Refining a minibinder against a DUF7147 protein

The binder covers a largely helical surface of a DUF7147 domain-containing protein from Bacillaceae, where greasy and charged side chains lie side by side, with loops and strands at the edge. The binder is an 86-residue miniprotein that meets this surface mainly through its first and third helices. All structures and binding outcomes here come from computation, and none has been measured.

Target sequence: MTQRIIKLGEGYGDVFELFTLMEAMPDRVDRLLALHTIKNDEERTSLACIFKPTNQGNFHPIYICLEGIPKPNDQRNKRYEMFKALSEQFDKPIVEFTVPPSETYHEEEQYFQQIIAVLRLNHLLPPI

Starting binder sequence: NNIDLSDLLQAQAAGLVAAREAAKKIYEEAGGDKDKQIKALEDAIKPYEKYLKKSKKKDSKKDRIARAAVKVAIKLLEWYILDVRN

Predicted starting complex, target first:
């Protein structure tokens, strides 16, 4: 079984696609992630969610809104506030990491494999 | 009832695509008019809600997969409505 990260739609509404999946599978929501970076001198954040397997397999679906919102600050990021509301609703904390921007990698899949490795090292996914 | 993970993921993806495409057309046609956007998004939800009501006692694997897609489409359209209102 191979872990992978599934990128949600680009541009309009991709954060809402993540929120929709969380609400569609509420009993499978496992971890909420915020990956902070600097892209083109702008602070950006990827929101992601790890879901539990549907059966006894160990494939954990991971959906990401890649660098889809500005990095949250003390004020006025409505989309991050919605994510925080879901964190409270599911009683799951948002786990935050600072990561390099995805453009650091030639291929997007290489970036995702590095994120998966970080998640395993931090015990957010089972080891290989 | 055993639903294959691939079938469920495909159904949810289809629901997301359908709602995204509906929202794109609504925003293009409404030209920034928030009241028209909200009304059109609400109208887009109605056929999905009607399907869920008619299908809720059907228990086949195919019916459960179809309902999963429809539920995802409704939820995404509801998020779009919330976004327009804020």
């Amino acid at each position: 079984m191979t872990q992978r990260i599934i990128k949600l739609g680009e541009g309009y509404g991709d954060v809402f696609e993540l929120f929709t999946l969380m609400e569609a599978m509420p009993d499978r929501v496992d971890r909420l992630l915020a990956l902070h970076t600097i892209k083109n001198d702008e602070e950006r954040t990827s929101l992601a969610c790890i879901f539990k397997p549907t059966n006894q397999g160990n494939f954990h679906p991971i959906y990401i809104c890649l660098e889809g919102i500005p990095k949250p600050n003390d004020q006025r990021n409505k989309r991050y506030e919605m994510f925080k509301a879901l964190s409270e609703q599911f009683d799951k904390p948002i786990v935050e990491f600072t990561v390099p921007p995805s453009e650091t990698y030639h291929e997007e899949e290489q970036y995702f494999q590095q994120i998966i490795a970080v998640l395993r090292l931090n015990h957010l996914l089972p080891p290989i | 009832n055993n639903i294959d993970l691939s079938d469920l993921l495909q159904a949810q993806a289809a629901g997301l695509v359908a709602a995204r495409e509906a929202a794109k057309k609504i925003y293009e046609e409404a030209g920034g008019d928030k009241d028209k956007q909200i009304k059109a998004l609400e109208d887009a939800i109605k056929p999905y809600e009607k399907y869920l009501k008619k299908s809720k006692k059907k228990d086949s694997k195919k019916d459960r997969i179809a309902r999963a897609a429809v539920k995802v489409a409704i939820k995404l359209l509801e998020w779009y409505i919330l976004d327009v209102r804020n």

Each variant changes the binder and is compared with the reference, the best design up to that point.

The first variant changes aspartate 83 to threonine. In the third helix, Asp83 rests against the target's Phe16 and forms a salt bridge with its Arg79. The modeled complex suggests that this change loosens binding. No reliable pose emerges, perhaps because threonine gives up the charge and offers little surface in return.

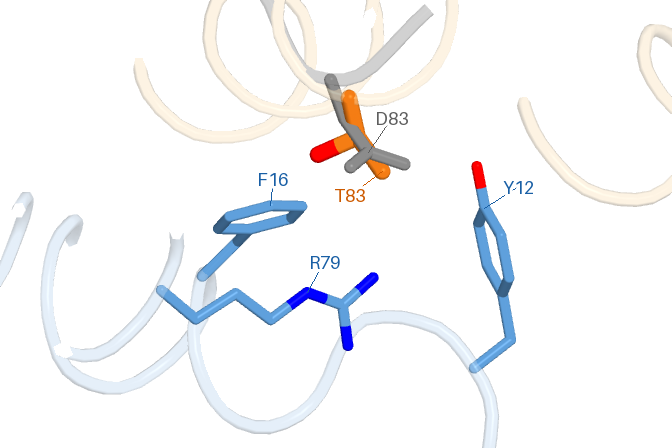
Aspartate 83 to threonine, overlaid on the reference pose near target Phe16 and Arg79, with the old side chain gray, the new one orange and target residues blue. Here and below, any dashes link polar atoms that lie close in one sampled model; a bond that most other predictions lack is treated as absent in the text.

One turn back along that helix, the next change is tryptophan 79 to lysine. Trp79 spreads across the target's Phe16, Phe19, Thr20, Glu23, Met82 and Leu86. In terms of predicted binding, this is a step backward. The binder cannot be placed with confidence, and a thin, charged chain is probably a poor substitute for a broad ring on this mostly hydrophobic patch.

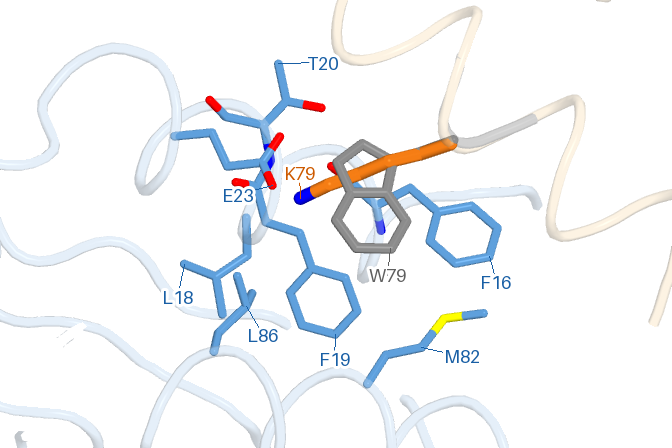
Tryptophan 79 to lysine, overlaid on the reference pose near target Phe16, Phe19 and Met82.

Changing aspartate 83 to phenylalanine puts a ring where the acid pairs with the target's Arg79. Predicted affinity stays about the same. Phe83 lies against the target's Phe16, Lys78, Arg79 and Met82, while binder Leu9 loses target Tyr63 and binder Lys75 loses target Thr20. The wider packing seems roughly to offset those losses and the missing salt bridge.

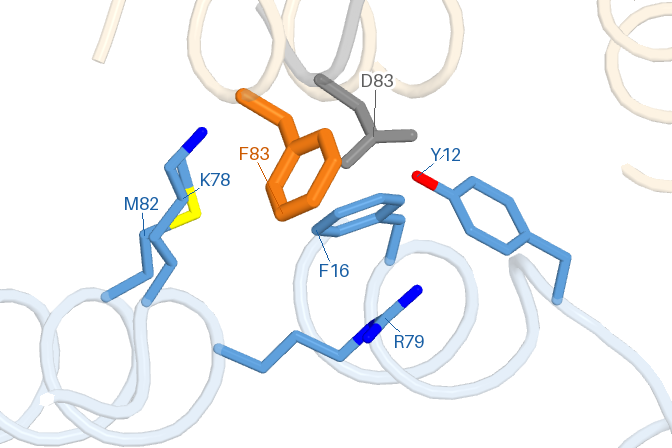
Aspartate 83 to phenylalanine, beside target Phe16, Lys78, Arg79 and Met82.

Aspartate 83 to leucine replaces the same salt bridge with a branched hydrocarbon. Owing to this change, the complex is expected to weaken, and its arrangement becomes uncertain. Hydrophobicity alone apparently cannot make up for the charge here, whereas a flat ring can.

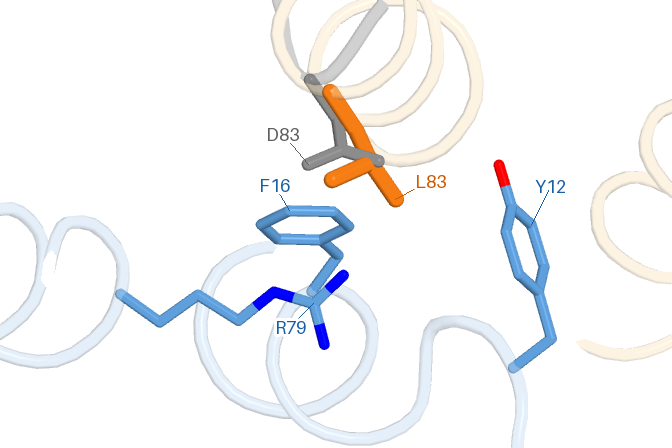
Aspartate 83 to leucine, overlaid on the reference pose near target Phe16 and Arg79.

The next variant combines arginine 20 to histidine, valine 72 to histidine and leucine 76 to tyrosine. Arg20, in the first helix, forms a salt bridge with the target's Glu17. In the third helix, Val72 touches target Thr20, and Leu76 touches target Phe16 and Glu17. From what the model says, the combination likely diminishes binding. There is no dependable pose, and the lost charge pair cannot be separated from possible crowding by the larger rings.

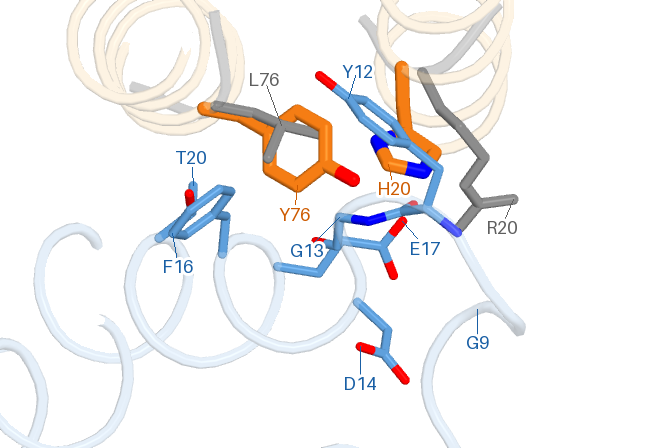
Leucine 76 to tyrosine and arginine 20 to histidine, overlaid on the reference pose near target Phe16, Glu17 and Thr20.

Another combination joins leucine 9 to glutamate, leucine 16 to isoleucine and aspartate 83 to tyrosine. In the first helix, Leu9 touches the target's Tyr63, and Leu16 its Glu17, Thr20 and Leu21. Asp83 still pairs with target Arg79. The modeled complex suggests that these changes tighten binding, and all three enter the reference.

Glu9 forms a salt bridge with target Arg28, and Ile16 keeps target Glu17 and Leu21. Tyr83 covers the same residues that phenylalanine did and adds a hydrogen bond to the backbone of target Lys78. Binder Leu5 and Gln12 lose their packing against target Phe59 and Leu21, respectively. The new polar contacts may explain the gain, but no single change can take the credit.

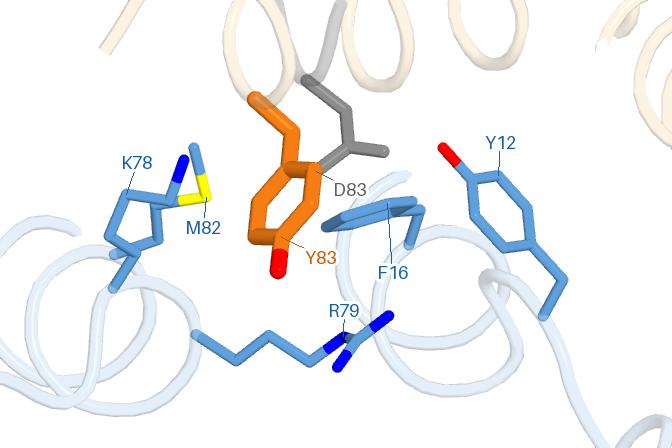
Aspartate 83 to tyrosine, beside target Phe16, Lys78, Arg79 and Met82.

Isoleucine 16 to leucine restores the original side chain over the target's Glu17 and Leu21. In terms of predicted binding, this is neither a clear gain nor a loss, so isoleucine stays. Leucine also reaches target Thr20, to no evident benefit. The preceding improvement therefore probably comes from position 9, position 83 or both.

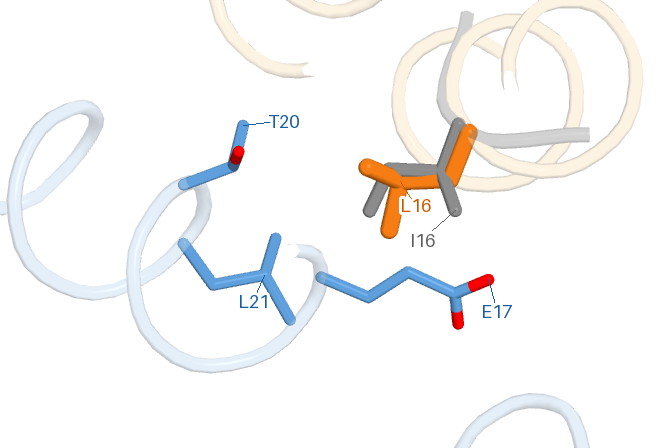
Isoleucine 16 to leucine, beside target Glu17, Thr20 and Leu21.

Tryptophan 79 to lysine is now tried in the updated reference, where the ring both covers the patch around target Phe16 and hydrogen-bonds to target Glu23. Predicted affinity goes down, again without a trustworthy pose. Lysine could in principle pair with that glutamate, but this does not appear to repay the lost packing.

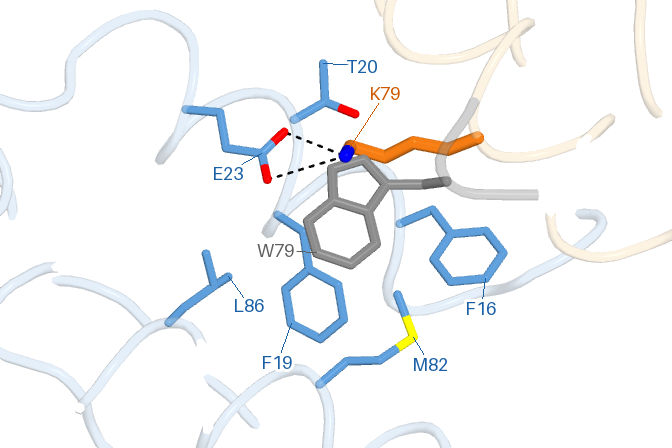
Tryptophan 79 to lysine, beside target Phe16, Phe19, Glu23 and Met82.

Arginine 20 to valine alters the binder's salt-bridge partner for target Glu17. Owing to this change, the complex is predicted to weaken greatly. The model finds no convincing placement, plausibly because valine has neither the reach nor the charge to engage the glutamate.

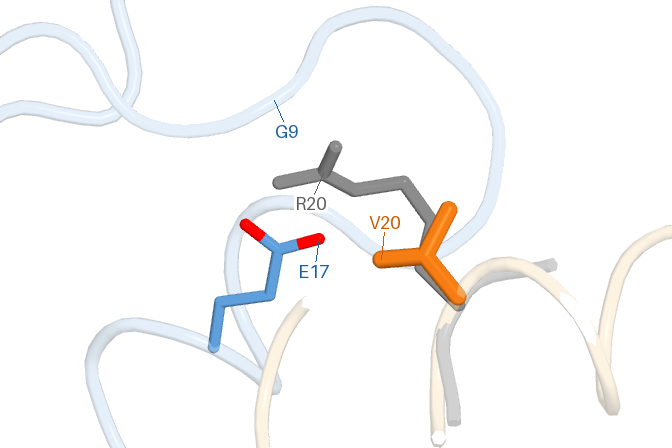
Arginine 20 to valine, overlaid on the reference pose near target Glu17.

Tryptophan 79 to glutamine puts a neutral amide in place of the ring that lies on target Phe16, Phe19 and Met82 and bonds to Glu23. From what the model says, this likely diminishes binding severely. The pose is again unresolved. Glutamine can donate a hydrogen bond too, so the missing ingredient is probably the large nonpolar face.

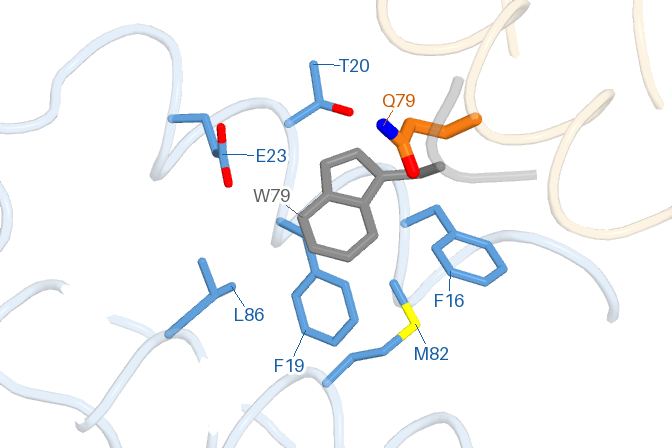
Tryptophan 79 to glutamine, beside target Phe16, Phe19, Glu23 and Met82.

In the first helix, the next change is glutamine 12 to histidine. Gln12 only grazes the target's Leu21, Ala24 and Met25. The modeled complex suggests tighter binding, and His12 is carried forward. It settles against target Leu21 and Met25, where a rigid ring may pack better than a flexible amide.

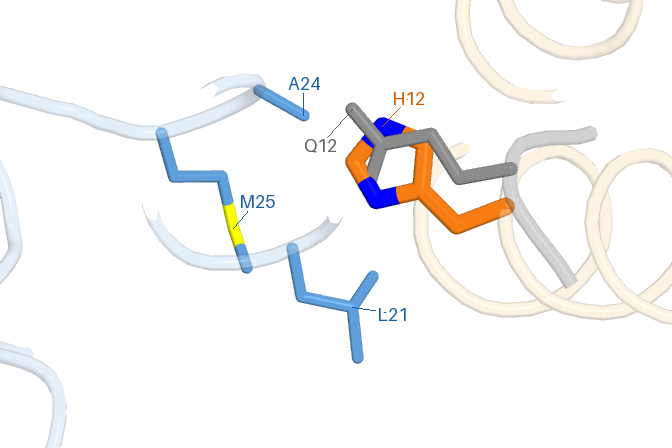
Glutamine 12 to histidine, beside target Leu21, Ala24 and Met25.

Next door, alanine 13 to leucine enlarges a residue that has no consistent contact with the target. In terms of predicted binding, this is an improvement, and it joins the reference. Leu13 reaches the target's Tyr63, apparently filling space that alanine leaves open. Binder Ile3 and Leu5 also pick up target Phe59 and Ile6, respectively, although binder Trp79 loses target Leu86.

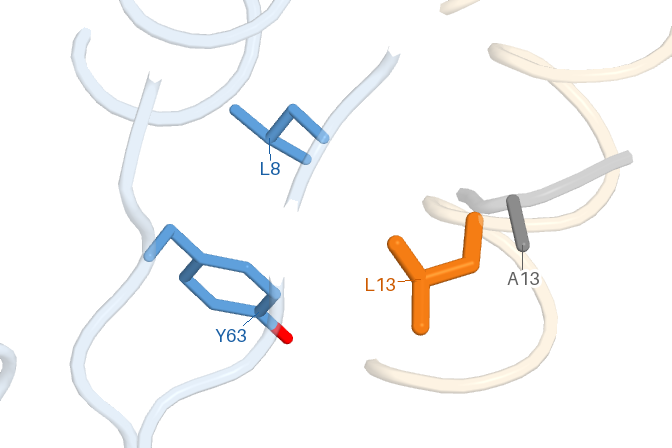
Alanine 13 to leucine, beside target Leu8 and Tyr63.

Leucine 13 to tyrosine enlarges that side chain again, where it meets the target's Tyr63. Predicted affinity goes down. The new ring leaves Tyr63 and merely brushes target Ile6, Lys7 and Leu8, while binder Ile3 loses target Phe59. The space seems to suit a medium-sized aliphatic group better than a long aromatic one.

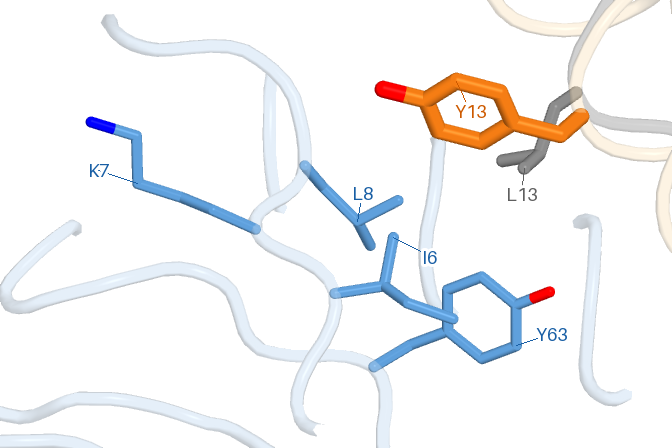
Leucine 13 to tyrosine, beside target Ile6, Lys7, Leu8 and Tyr63.

Isoleucine 16 to leucine returns, now with His12 and Leu13 nearby on the binder and still facing target Glu17 and Leu21. With this change, the complex is predicted to hold about as well as before, and the reference keeps isoleucine. Leucine again adds target Thr20, and binder Tyr83 gains packing against target Lys78, but binder Ile3 and Leu5 lose target Phe59. The two isomers appear interchangeable here.

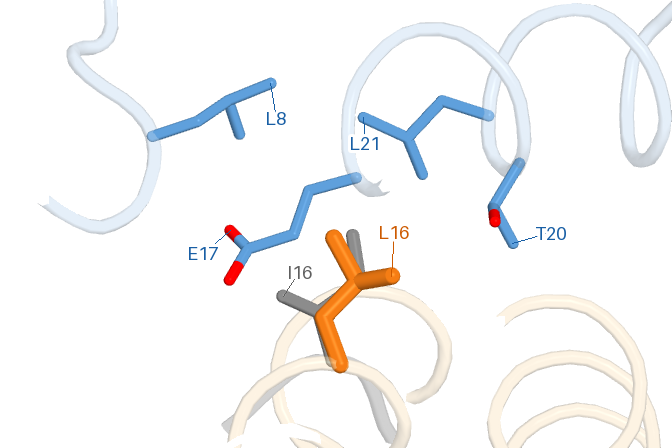
Isoleucine 16 to leucine, beside target Leu8, Glu17, Thr20 and Leu21.

Back in the third helix, tyrosine 80 to glutamine replaces a ring that leans on the target's Phe16. From what the model says, this likely enhances binding, and the change is kept. Gln80 still touches Phe16 and adds a hydrogen bond to the backbone of target Tyr12, in a loop. Binder Lys24 now lies against that tyrosine, binder Leu76 gains a backbone hydrogen bond with target Thr20, and binder Trp79 gains packing against target Met82. Binder Leu5 loses target Ile6 and Phe59. The slimmer, polar side chain may let the binder sit closer to the loop.

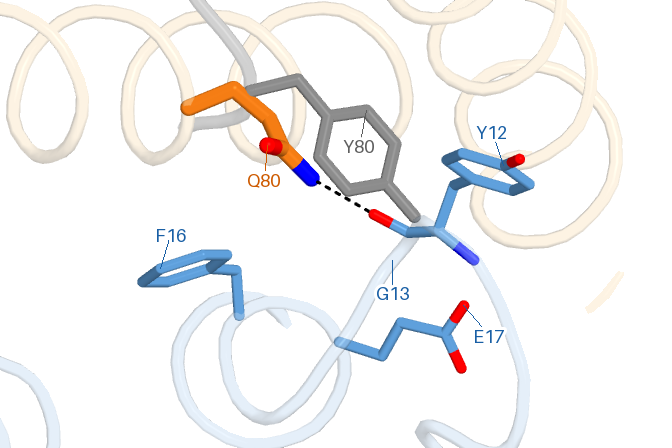
Tyrosine 80 to glutamine, beside target Tyr12, Gly13, Phe16 and Glu17.

Glutamate 28 to arginine reverses a charge in the first helix, at a residue that only skims the target's Tyr12. The modeled complex suggests looser binding. Arg28 makes no lasting contact, binder Lys24 and Tyr27 come away from target Tyr12, and binder Gln80 loses its hydrogen bond there. Glu28 may help indirectly, perhaps by steadying Lys24 one helical turn away.

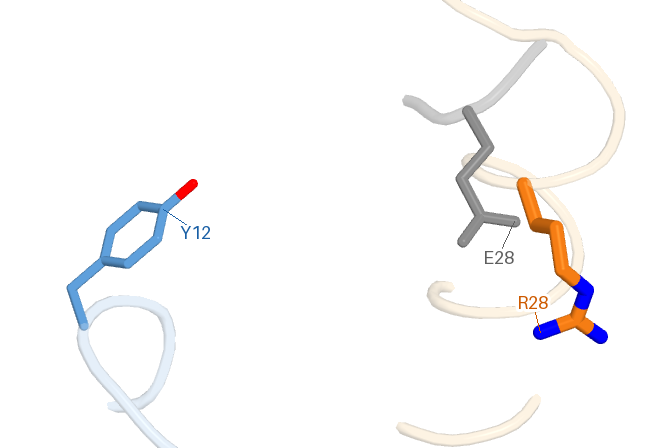
Glutamate 28 to arginine, beside target Tyr12.

Arginine 20 to tyrosine offers a large polar ring in place of the salt bridge to target Glu17. In terms of predicted binding, this is a long step backward, and no credible pose is found. Together with the valine result, it suggests that this site needs a positive charge with reach, which bulk does not replace.

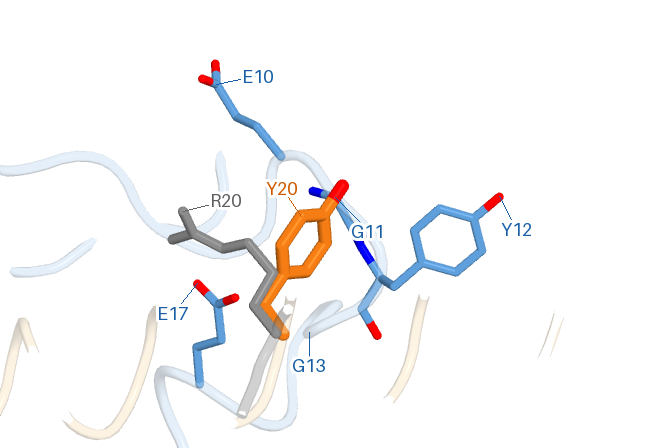
Arginine 20 to tyrosine, overlaid on the reference pose near target Tyr12, Gly13 and Glu17.

Isoleucine 16 to valine trims one carbon from the side chain lying on target Glu17 and Leu21. Predicted affinity drops sharply. Val16 keeps both neighbors, while binder His12 loses target Leu21. Valine may underfill a space that isoleucine and leucine both occupy well, though the contacts hardly explain so large a fall.

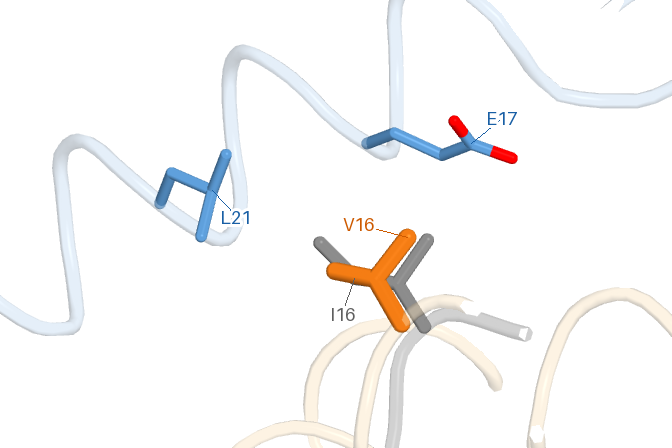
Isoleucine 16 to valine, beside target Glu17 and Leu21.

Alanine 19 to glycine removes a methyl group from the first helix, at a position with no regular target contact. Owing to this change, the complex is predicted to strengthen, and Gly19 is kept. Glycine makes no steady contact either. Binder His12 gains target Ala24, while binder Lys75 loses packing against target Glu23 and binder Leu76 loses its packing and hydrogen bond with target Thr20. These shifts do not account for the gain, especially as glycine usually destabilizes a helix.

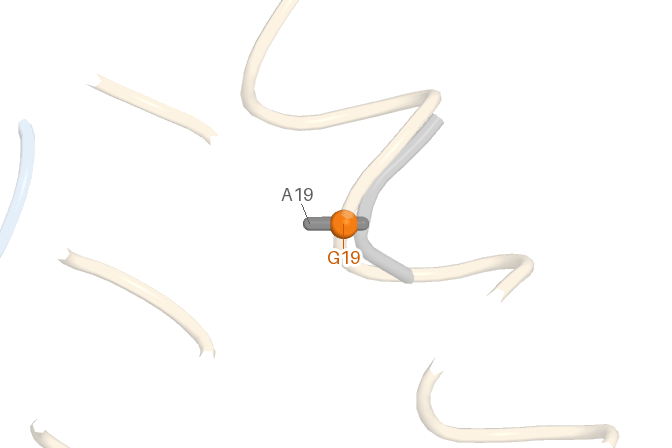
Alanine 19 to glycine, with no target residue near enough to be drawn.

This variant is the best design overall, with a confidently modeled interface and far better predicted binding than the start. It carries Glu9, His12, Leu13, Ile16, Gly19, Gln80 and Tyr83.

Final binder sequence: NNIDLSDLEQAHLAGIVAGREAAKKIYEEAGGDKDKQIKALEDAIKPYEKYLKKSKKKDSKKDRIARAAVKVAIKLLEWQILYVRN

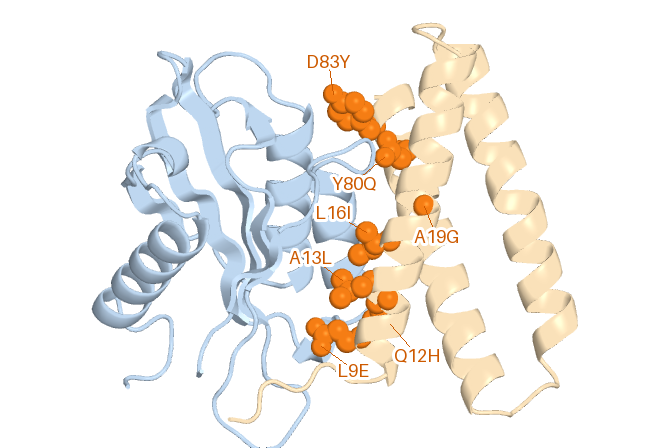
The final complex, with the target pale blue, the binder pale orange and the side chains that differ from the start as orange spheres.

The predictions favor two anchors: binder Trp79 on the hydrophobic patch around target Phe16, Phe19 and Met82, and binder Arg20 paired with target Glu17. Beside the tryptophan, they favor an aromatic ring at binder position 83 if the aspartate is given up, and glutamine at 80 to bond with the backbone of target Tyr12. Binder Val72, Lys75, Leu76 and Leu82 complete this face, though none is tested alone.

Along the binder's first helix, they favor histidine at 12 near target Met25, and isoleucine or leucine at 16 against target Leu21. Glutamate at 9 pairs with target Arg28, although its own contribution is not isolated. Leucine at 13 and glycine at 19 are also preferred, even though neither holds a steady target contact in the final model. The predictions argue against lysine or glutamine at binder position 79, valine or tyrosine at 20, threonine or leucine at 83, valine at 16, tyrosine at 13 and arginine at 28.